A binder for this site on a LytTR family transcriptional regulator from Spirosoma faces a mixed chemical problem. Hydrophobic side chains lie among acidic residues and exposed loop backbone, so covering the greasy parts also means finding partners for the polar groups beside them.

Target sequence: MQARPGAGVRHQIEPDSVIAVTADGNYSYIHLINGERLYVSRTLSWFTQRWPELLRIHKHALINPGFINQYQLKMGKRPIGHVVMKTNLRLEVSRRRIREVETFLGQQS

The binder is a nanobody of 115 residues, numbered sequentially along the chain rather than by an antibody scheme.

Starting sequence: QLQLVESGGGLVQAGGSMRLSCAASRNIVRYFMGWHRQAPGKQRELVAKILRGYIFYADSVKGRFTISRDNTKNTVYLQMNSLKVEDTAVYYCAARLSVRAPVYWGQGTQVTVSS

All binding outcomes here are computed from predicted structures, and nothing is measured. The starting design, which has no reliable placement on the target, is the first running best.

The first candidate combines R30N in CDR1 with Y54L in CDR2. For this variant, the predicted strength of binding shrinks. One swap removes a positive charge and the other replaces an aromatic ring with a smaller, branched side chain. Neither design docks convincingly, so contacts cannot explain the decline, and the start remains the running best.

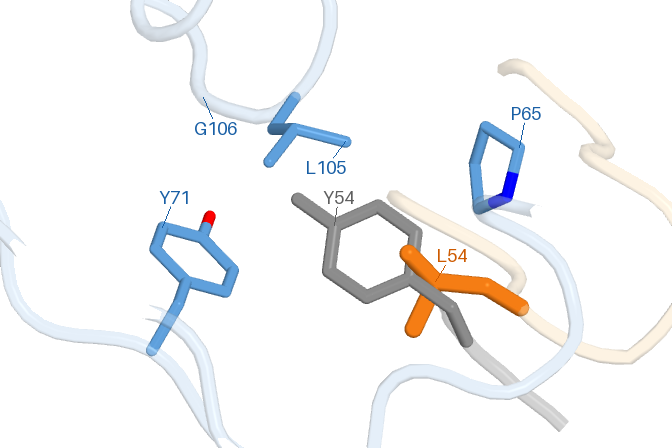
Y54L near target P65, Y71, L105 and G106, with the old side chain gray, the new one orange and target residues blue. The close-ups each come from a single predicted structure, whose polar contacts are dashed; only those that persist from model to model count as bonds in the text.

Next is R30G alone. Following this swap, the modelled complex shows impaired binding. Glycine gives up the whole arginine side chain and can make CDR1 more flexible. Either change might matter, but there is still no trustworthy interface to inspect. The binder keeps R30.

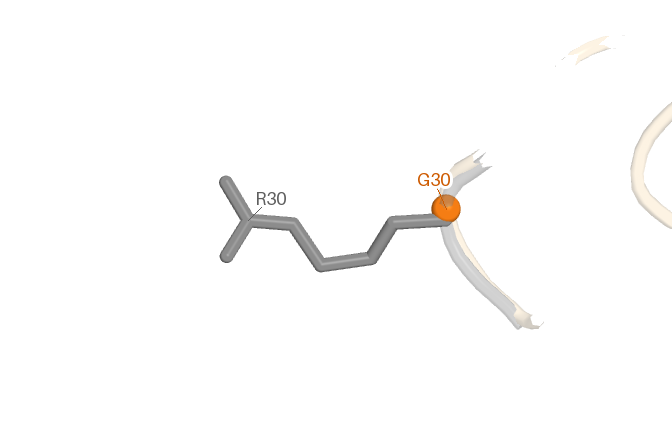
R30G, with the old binder laid onto the new pose and no target residue near enough to draw.

The next candidate pairs Y54F in CDR2 with V99P in CDR3. Basically, the pair pushes predicted binding upward. The binder now takes a definite position, with its F54 against target Y71 and L105 and its P99 against target L55, E100 and F104. Dropping the tyrosine hydroxyl may suit those hydrophobic neighbours, and proline may stiffen CDR3 while offering a compact nonpolar ring. Their contributions cannot be separated, and both swaps enter the running best.

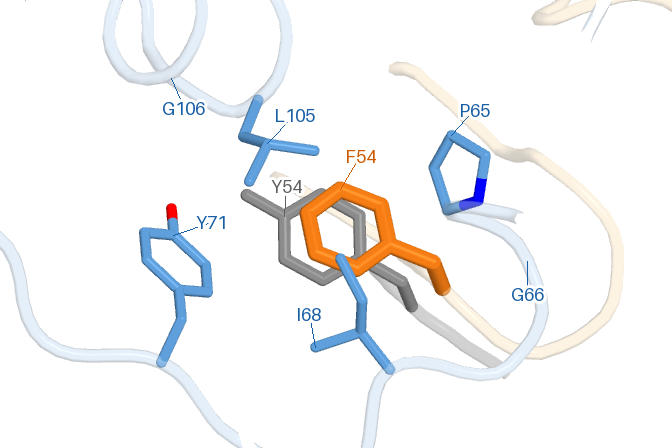
Y54F among target P65, G66, I68, Y71, L105 and G106.

For the variant with R30Y in CDR1 and S98G in CDR3, the computed strength of binding shrinks sharply. In the running best, binder R30 lies against target E53 and forms a salt bridge with it, while binder S98 only grazes target P52, E53 and F104. The candidate has no dependable pose. Tyrosine cannot supply the charge pair, which is a plausible cause, though the glycine may contribute. Neither swap is kept.

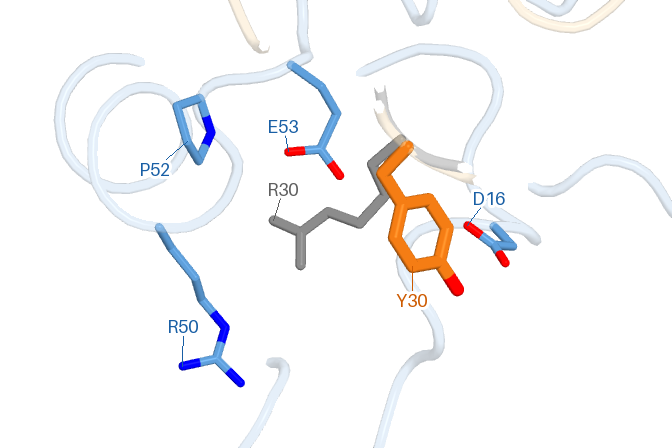
R30Y laid onto the earlier pose, beside target D16, R50, P52 and E53.

Following R30E in CDR1 and F56T in CDR2, the predicted complex shows severely impaired binding. Glutamate would put a negative charge where binder R30 pairs with target E53. Threonine would take away the broad ring that binder F56 rests on target G106 and Q107. Either could explain why the binder no longer settles on the site, and both are discarded.

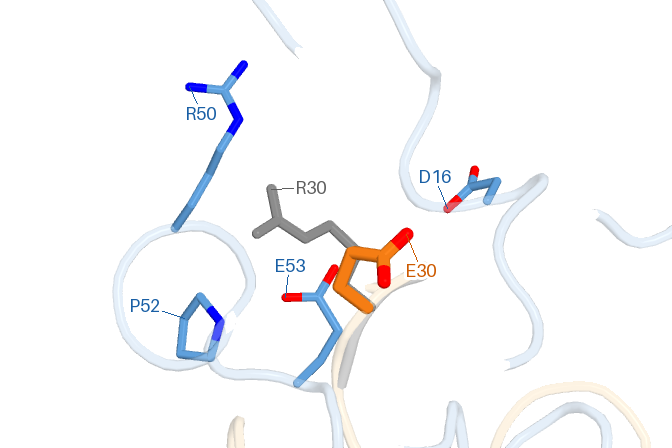
R30E superposed on the earlier pose, with target D16, R50, P52 and E53.

R30G returns, now with K49T in CDR2. Together they push expected binding far downward. Binder K49 donates hydrogen bonds to the backbone of target F104 and G106 and also bonds to target S109, partners that threonine is probably too short to reach. Glycine, meanwhile, cannot bridge to target E53. With both sets of polar contacts at stake, the placement becomes uncertain and the running best stands.

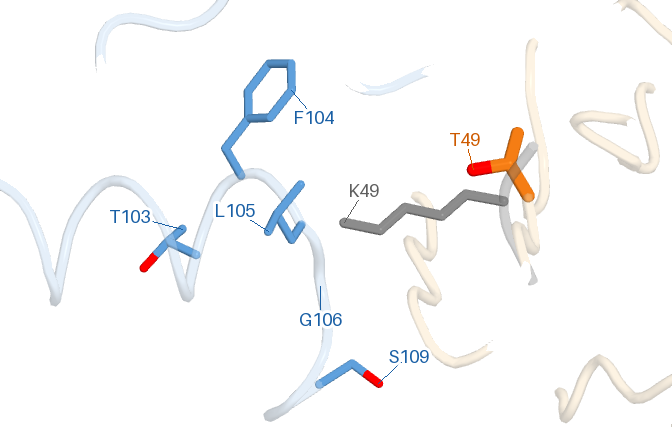
K49T beside target T103, F104, L105, G106 and S109.

For the L51T variant, a single swap in CDR2, predicted binding strength falls steeply. Binder L51 sits against target P65 and G66, a loop segment offering a proline ring and bare backbone. With threonine, no reliable arrangement emerges. The shorter, more polar side chain probably covers this surface poorly, so leucine stays.

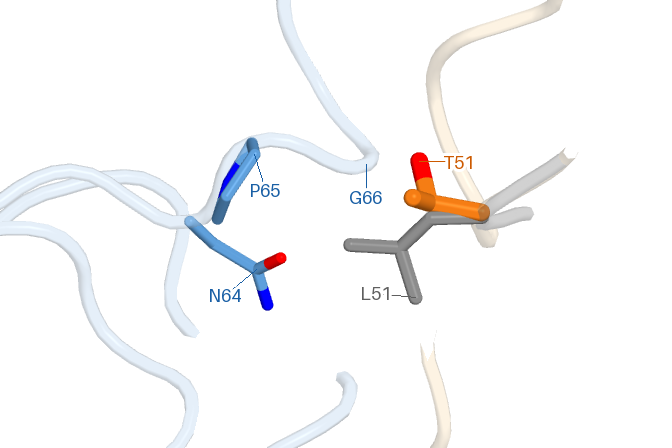
L51T laid onto the earlier pose, next to target N64, P65 and G66.

Following two CDR3 swaps, L97H and R100K, the modelled complex shows greatly impaired binding. Binder L97 had leaned on target P52 and E53, and binder R100 had formed a salt bridge with target E100; the candidate cannot be placed with confidence. Histidine is more polar than leucine, while lysine keeps the charge but lacks arginine's reach and flat hydrogen-bonding group. Either may be responsible, and neither goes forward.

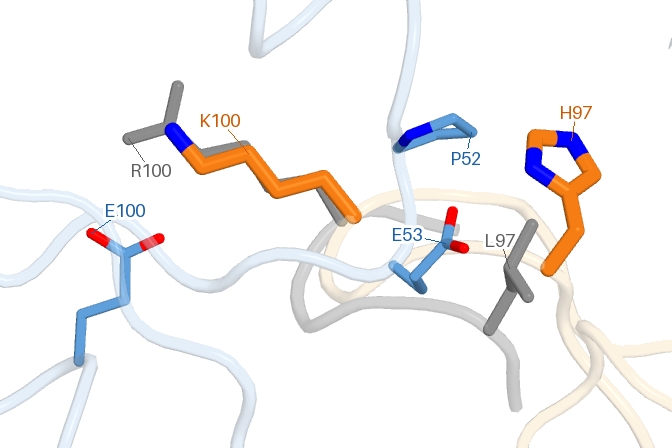
L97H and R100K with target P52, E53 and E100.

The next swap is F32M in CDR1. Basically, it pushes computed binding upward. Both the old ring and the new methionine contact target F104. Elsewhere, binder K49 gains a hydrogen bond to the backbone of target T103, and binder R52 gains a salt bridge with target E53 while leaving target G66 and F67. Binder L51 also loses touch with target G66. Flexible methionine may fit the target's ring more easily and let the interface shift. M32 joins the running best.

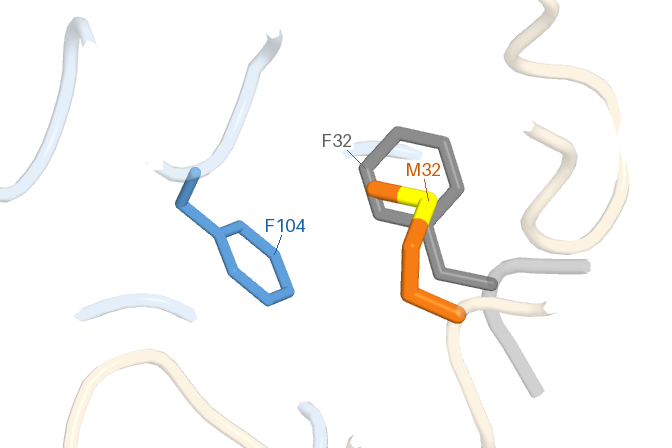
F32M beside target F104.

For the F56E variant in CDR2, the expected strength of binding shrinks drastically. Binder F56 covers target G106 and Q107, and with glutamate there the complex has no well-defined pose. An aromatic ring can lie flat over a glycine-containing stretch, whereas a carboxylate is costly to shield from water without a positive partner. That reading also fits the earlier candidate containing F56T. Phenylalanine is retained.

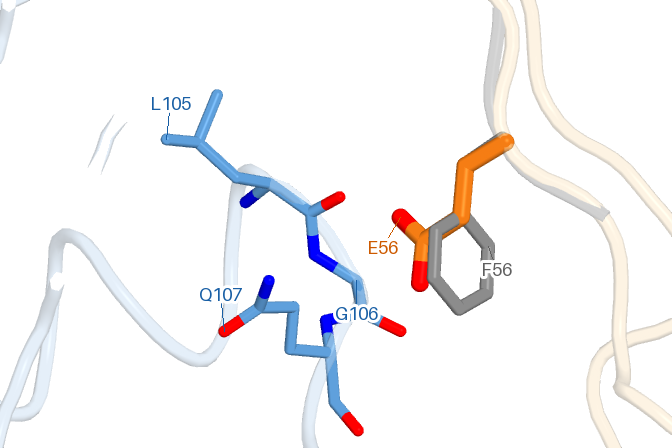
F56E superposed on the earlier pose, with target L105, G106 and Q107.

Following V29A and R30N, both in CDR1, the predicted complex shows impaired binding. Binder position 29 makes no consistent target contact as either valine or alanine. Binder N30 still touches target E53, but the neutral amide loses the salt bridge. The missing charge is the likelier cause, although alanine could alter the loop's shape. The running best is unchanged.

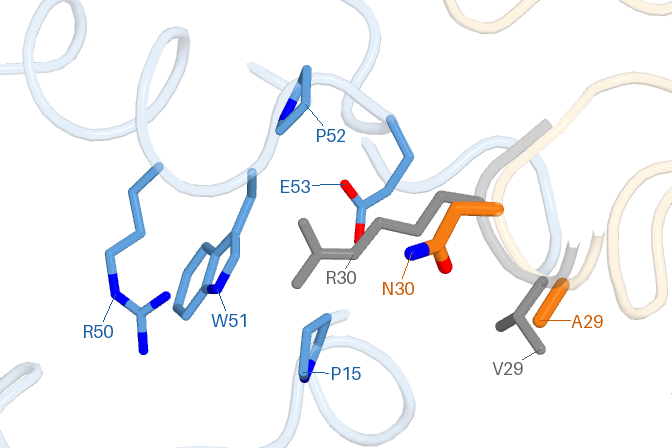
V29A and R30N with target P15, R50, W51, P52 and E53.

The CDR3 pair R96Y and R100K pushes modelled binding steeply downward. In the running best, binder R96 rests on target F104. Binder R100 contacts and forms a salt bridge with target E100, though it also lies near the target's own positively charged R96 and R97. The candidate loses a clear docking position. Lysine would not remove that like-charge crowding, and tyrosine may fit poorly, but neither effect is isolated. Both arginines stay.

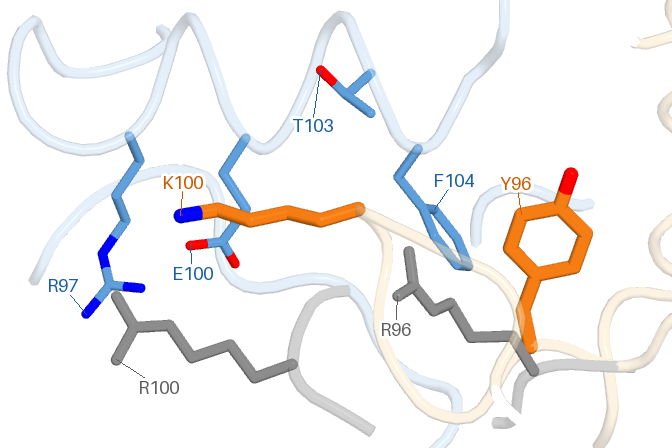
R96Y and R100K laid onto the earlier pose, near target R97, E100, T103 and F104.

For the variant with L51S and F54W in CDR2, predicted binding strength shrinks greatly. Binder L51 had touched target P65 and binder F54 target L105, and no credible pose remains. Serine removes nonpolar surface much as threonine did, which could be enough to explain the result. The larger tryptophan might also crowd its neighbours, but cannot be judged separately. The pair is set aside.

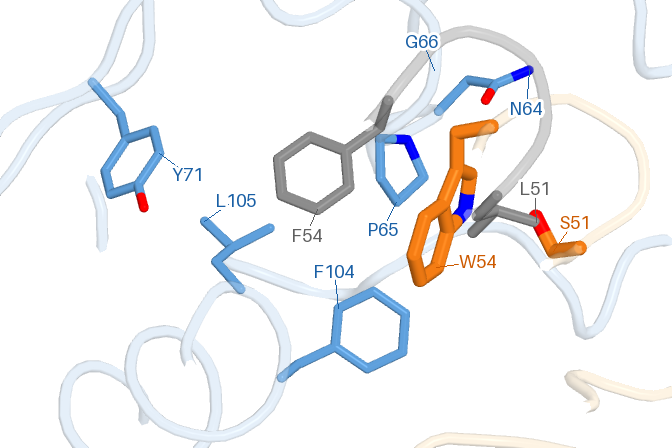
L51S and F54W among target N64, P65, G66, Y71, F104 and L105.

Following R30N in CDR1 and F54L in CDR2, the computed complex shows heavily impaired binding. The swaps remove the charge that pairs with target E53 and the ring that meets target L105, leaving the binder's position unresolved. Since R30N kept a defined pose alongside V29A, the larger loss here suggests that leucine is a poor substitute for binder F54. Neither swap is adopted.

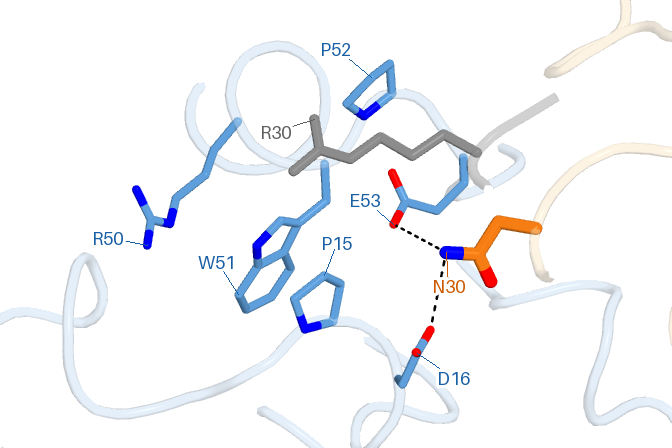
R30N with target P15, D16, R50, W51, P52 and E53.

L97F and P99W put two aromatic side chains into CDR3. Basically, they push predicted binding far downward. Binder L97 had fitted against target P52, and binder P99 against target L55, E100 and F104. The variant finds no convincing placement, perhaps because the rings are too bulky or because the loop loses proline's constraint. The running best holds.

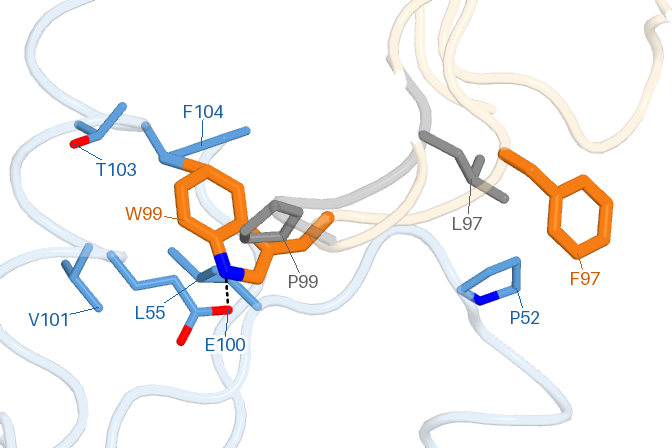
L97F and P99W near target P52, L55, E100, V101, T103 and F104.

For the variant with G53A in CDR2 and S98G in CDR3, the predicted strength of binding grows substantially. Binder A53 brushes target K86 as well as G66, which the glycine already grazed. Binder G98 lightly touches target E53 in addition to the serine's neighbours, target P52 and F104.

More happens nearby. Binder L51 regains target G66, and binder R52 returns to target G66 and F67, giving up its salt bridge with target E53. Binder R30 stops packing against E53 but keeps its charge pair, and binder K49 loses its bond to target T103. The faint direct contacts hardly explain so large a gain; a change in how the loops sit is a reasonable inference. Both swaps are carried forward, with the credit undivided. The earlier loss with R30Y and S98G now looks more likely to reflect the tyrosine, although the background differs.

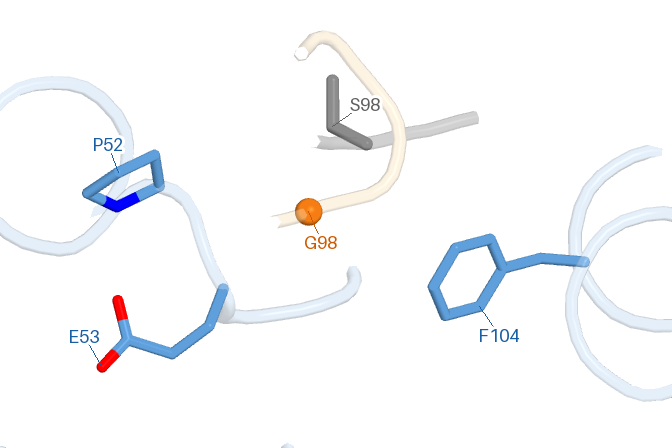
S98G beside target P52, E53 and F104.

Following L51I and F54M in CDR2, the modelled complex shows impaired binding. Binder I51 keeps target G66 but loses P65, while binder M54 keeps target L105 and trades Y71 for I68. Both replacements are hydrophobic, so shape seems to matter here: isoleucine branches closer to the backbone, and methionine has no ring to offer the target's tyrosine. The running best keeps L51 and F54.

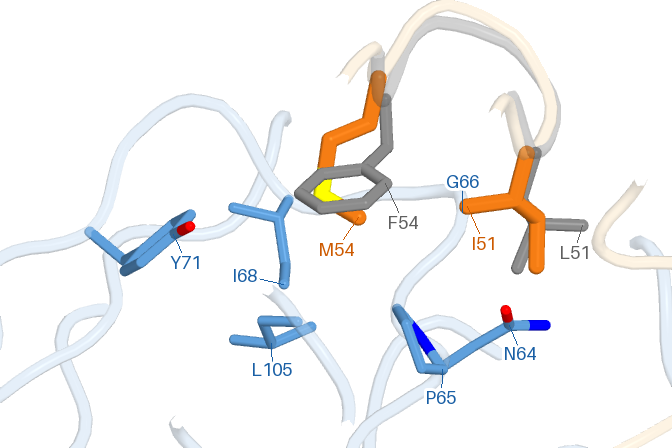
L51I and F54M among target N64, P65, G66, I68, Y71 and L105.

The CDR2 swaps K49Y and A53Y push expected binding sharply downward. Binder Y49 contacts target L105 and hydrogen-bonds to its backbone, replacing the lysine's bonds to the backbone of target F104 and G106. Binder Y53 presses on target F67 and K86, where alanine made only light contact with G66 and K86. Meanwhile, binder F54 loses target L105 and binder F56 loses target Q107. The new rings appear to displace more useful contacts, and neither is kept.

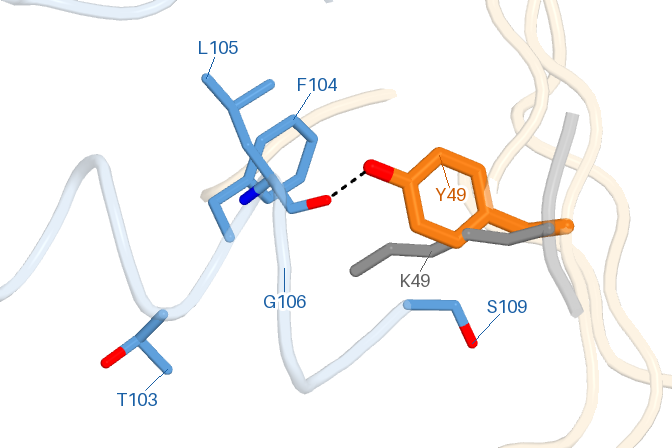
K49Y beside target T103, F104, L105, G106 and S109.

For the A101T variant in CDR3, the computed strength of binding persists at about the same level. Alanine has no lasting contact with the target, whereas threonine reaches target P52. This added contact apparently brings little net benefit, and the running best retains alanine.

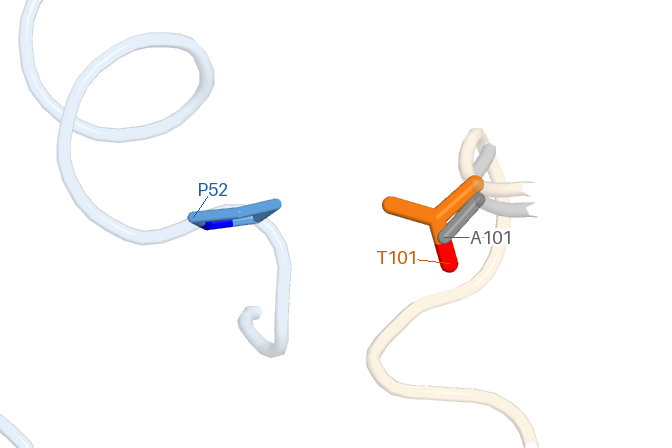
A101T next to target P52.

The overall best is the design carrying F32M, G53A, Y54F, S98G and V99P. It is predicted to bind far better than the start, and its modelled interface is well defined.

Final sequence: QLQLVESGGGLVQAGGSMRLSCAASRNIVRYMMGWHRQAPGKQRELVAKILRAFIFYADSVKGRFTISRDNTKNTVYLQMNSLKVEDTAVYYCAARLGPRAPVYWGQGTQVTVSS

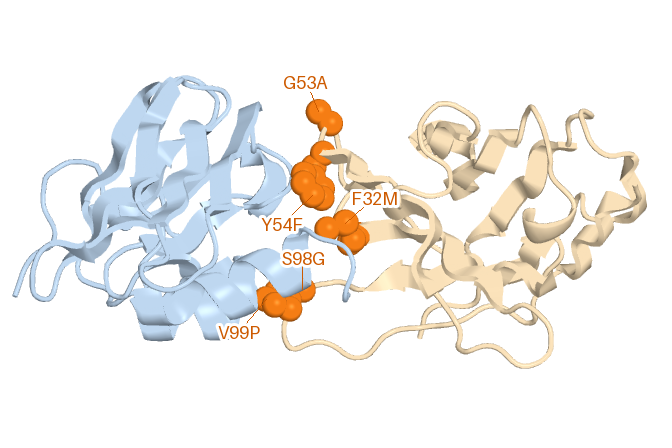
The whole final complex, with the target pale blue, the binder pale orange and side chains that differ from the start as orange spheres.

The predictions favor a binder whose CDR2 supplies closely fitted hydrophobic side chains: leucine at 51 against target P65 and G66, phenylalanine at 54 against target Y71 and L105, and phenylalanine at 56 over target G106 and Q107. Around target F104 they favor flexible binder M32 and compact binder P99, which also meets target L55. Binder L97 covers target P52, and framework L46 adds contact and a backbone hydrogen bond with target Q107.

Long, positively charged side chains supply most of the polar contacts in the model. Binder R30 pairs with target E53 and binder R52 with target D16. Binder K49 bonds to the backbone of target F104 and G106, and binder R100, in the final structure, to that of target T48. Small residues are favored at binder 53 and 98, where alanine and glycine help as a pair.

The predictions argue most directly against stripping the side chain from binder 30, placing a short polar residue at 51, or putting an acid at 56. Evidence from paired swaps also discourages other replacements of binder R30, changes to K49, F54 or R100, and bulky aromatics at 53, 96, 97 or 99. On this target, modelled binding responds more to well-fitted shapes and well-placed positive charges than to added bulk.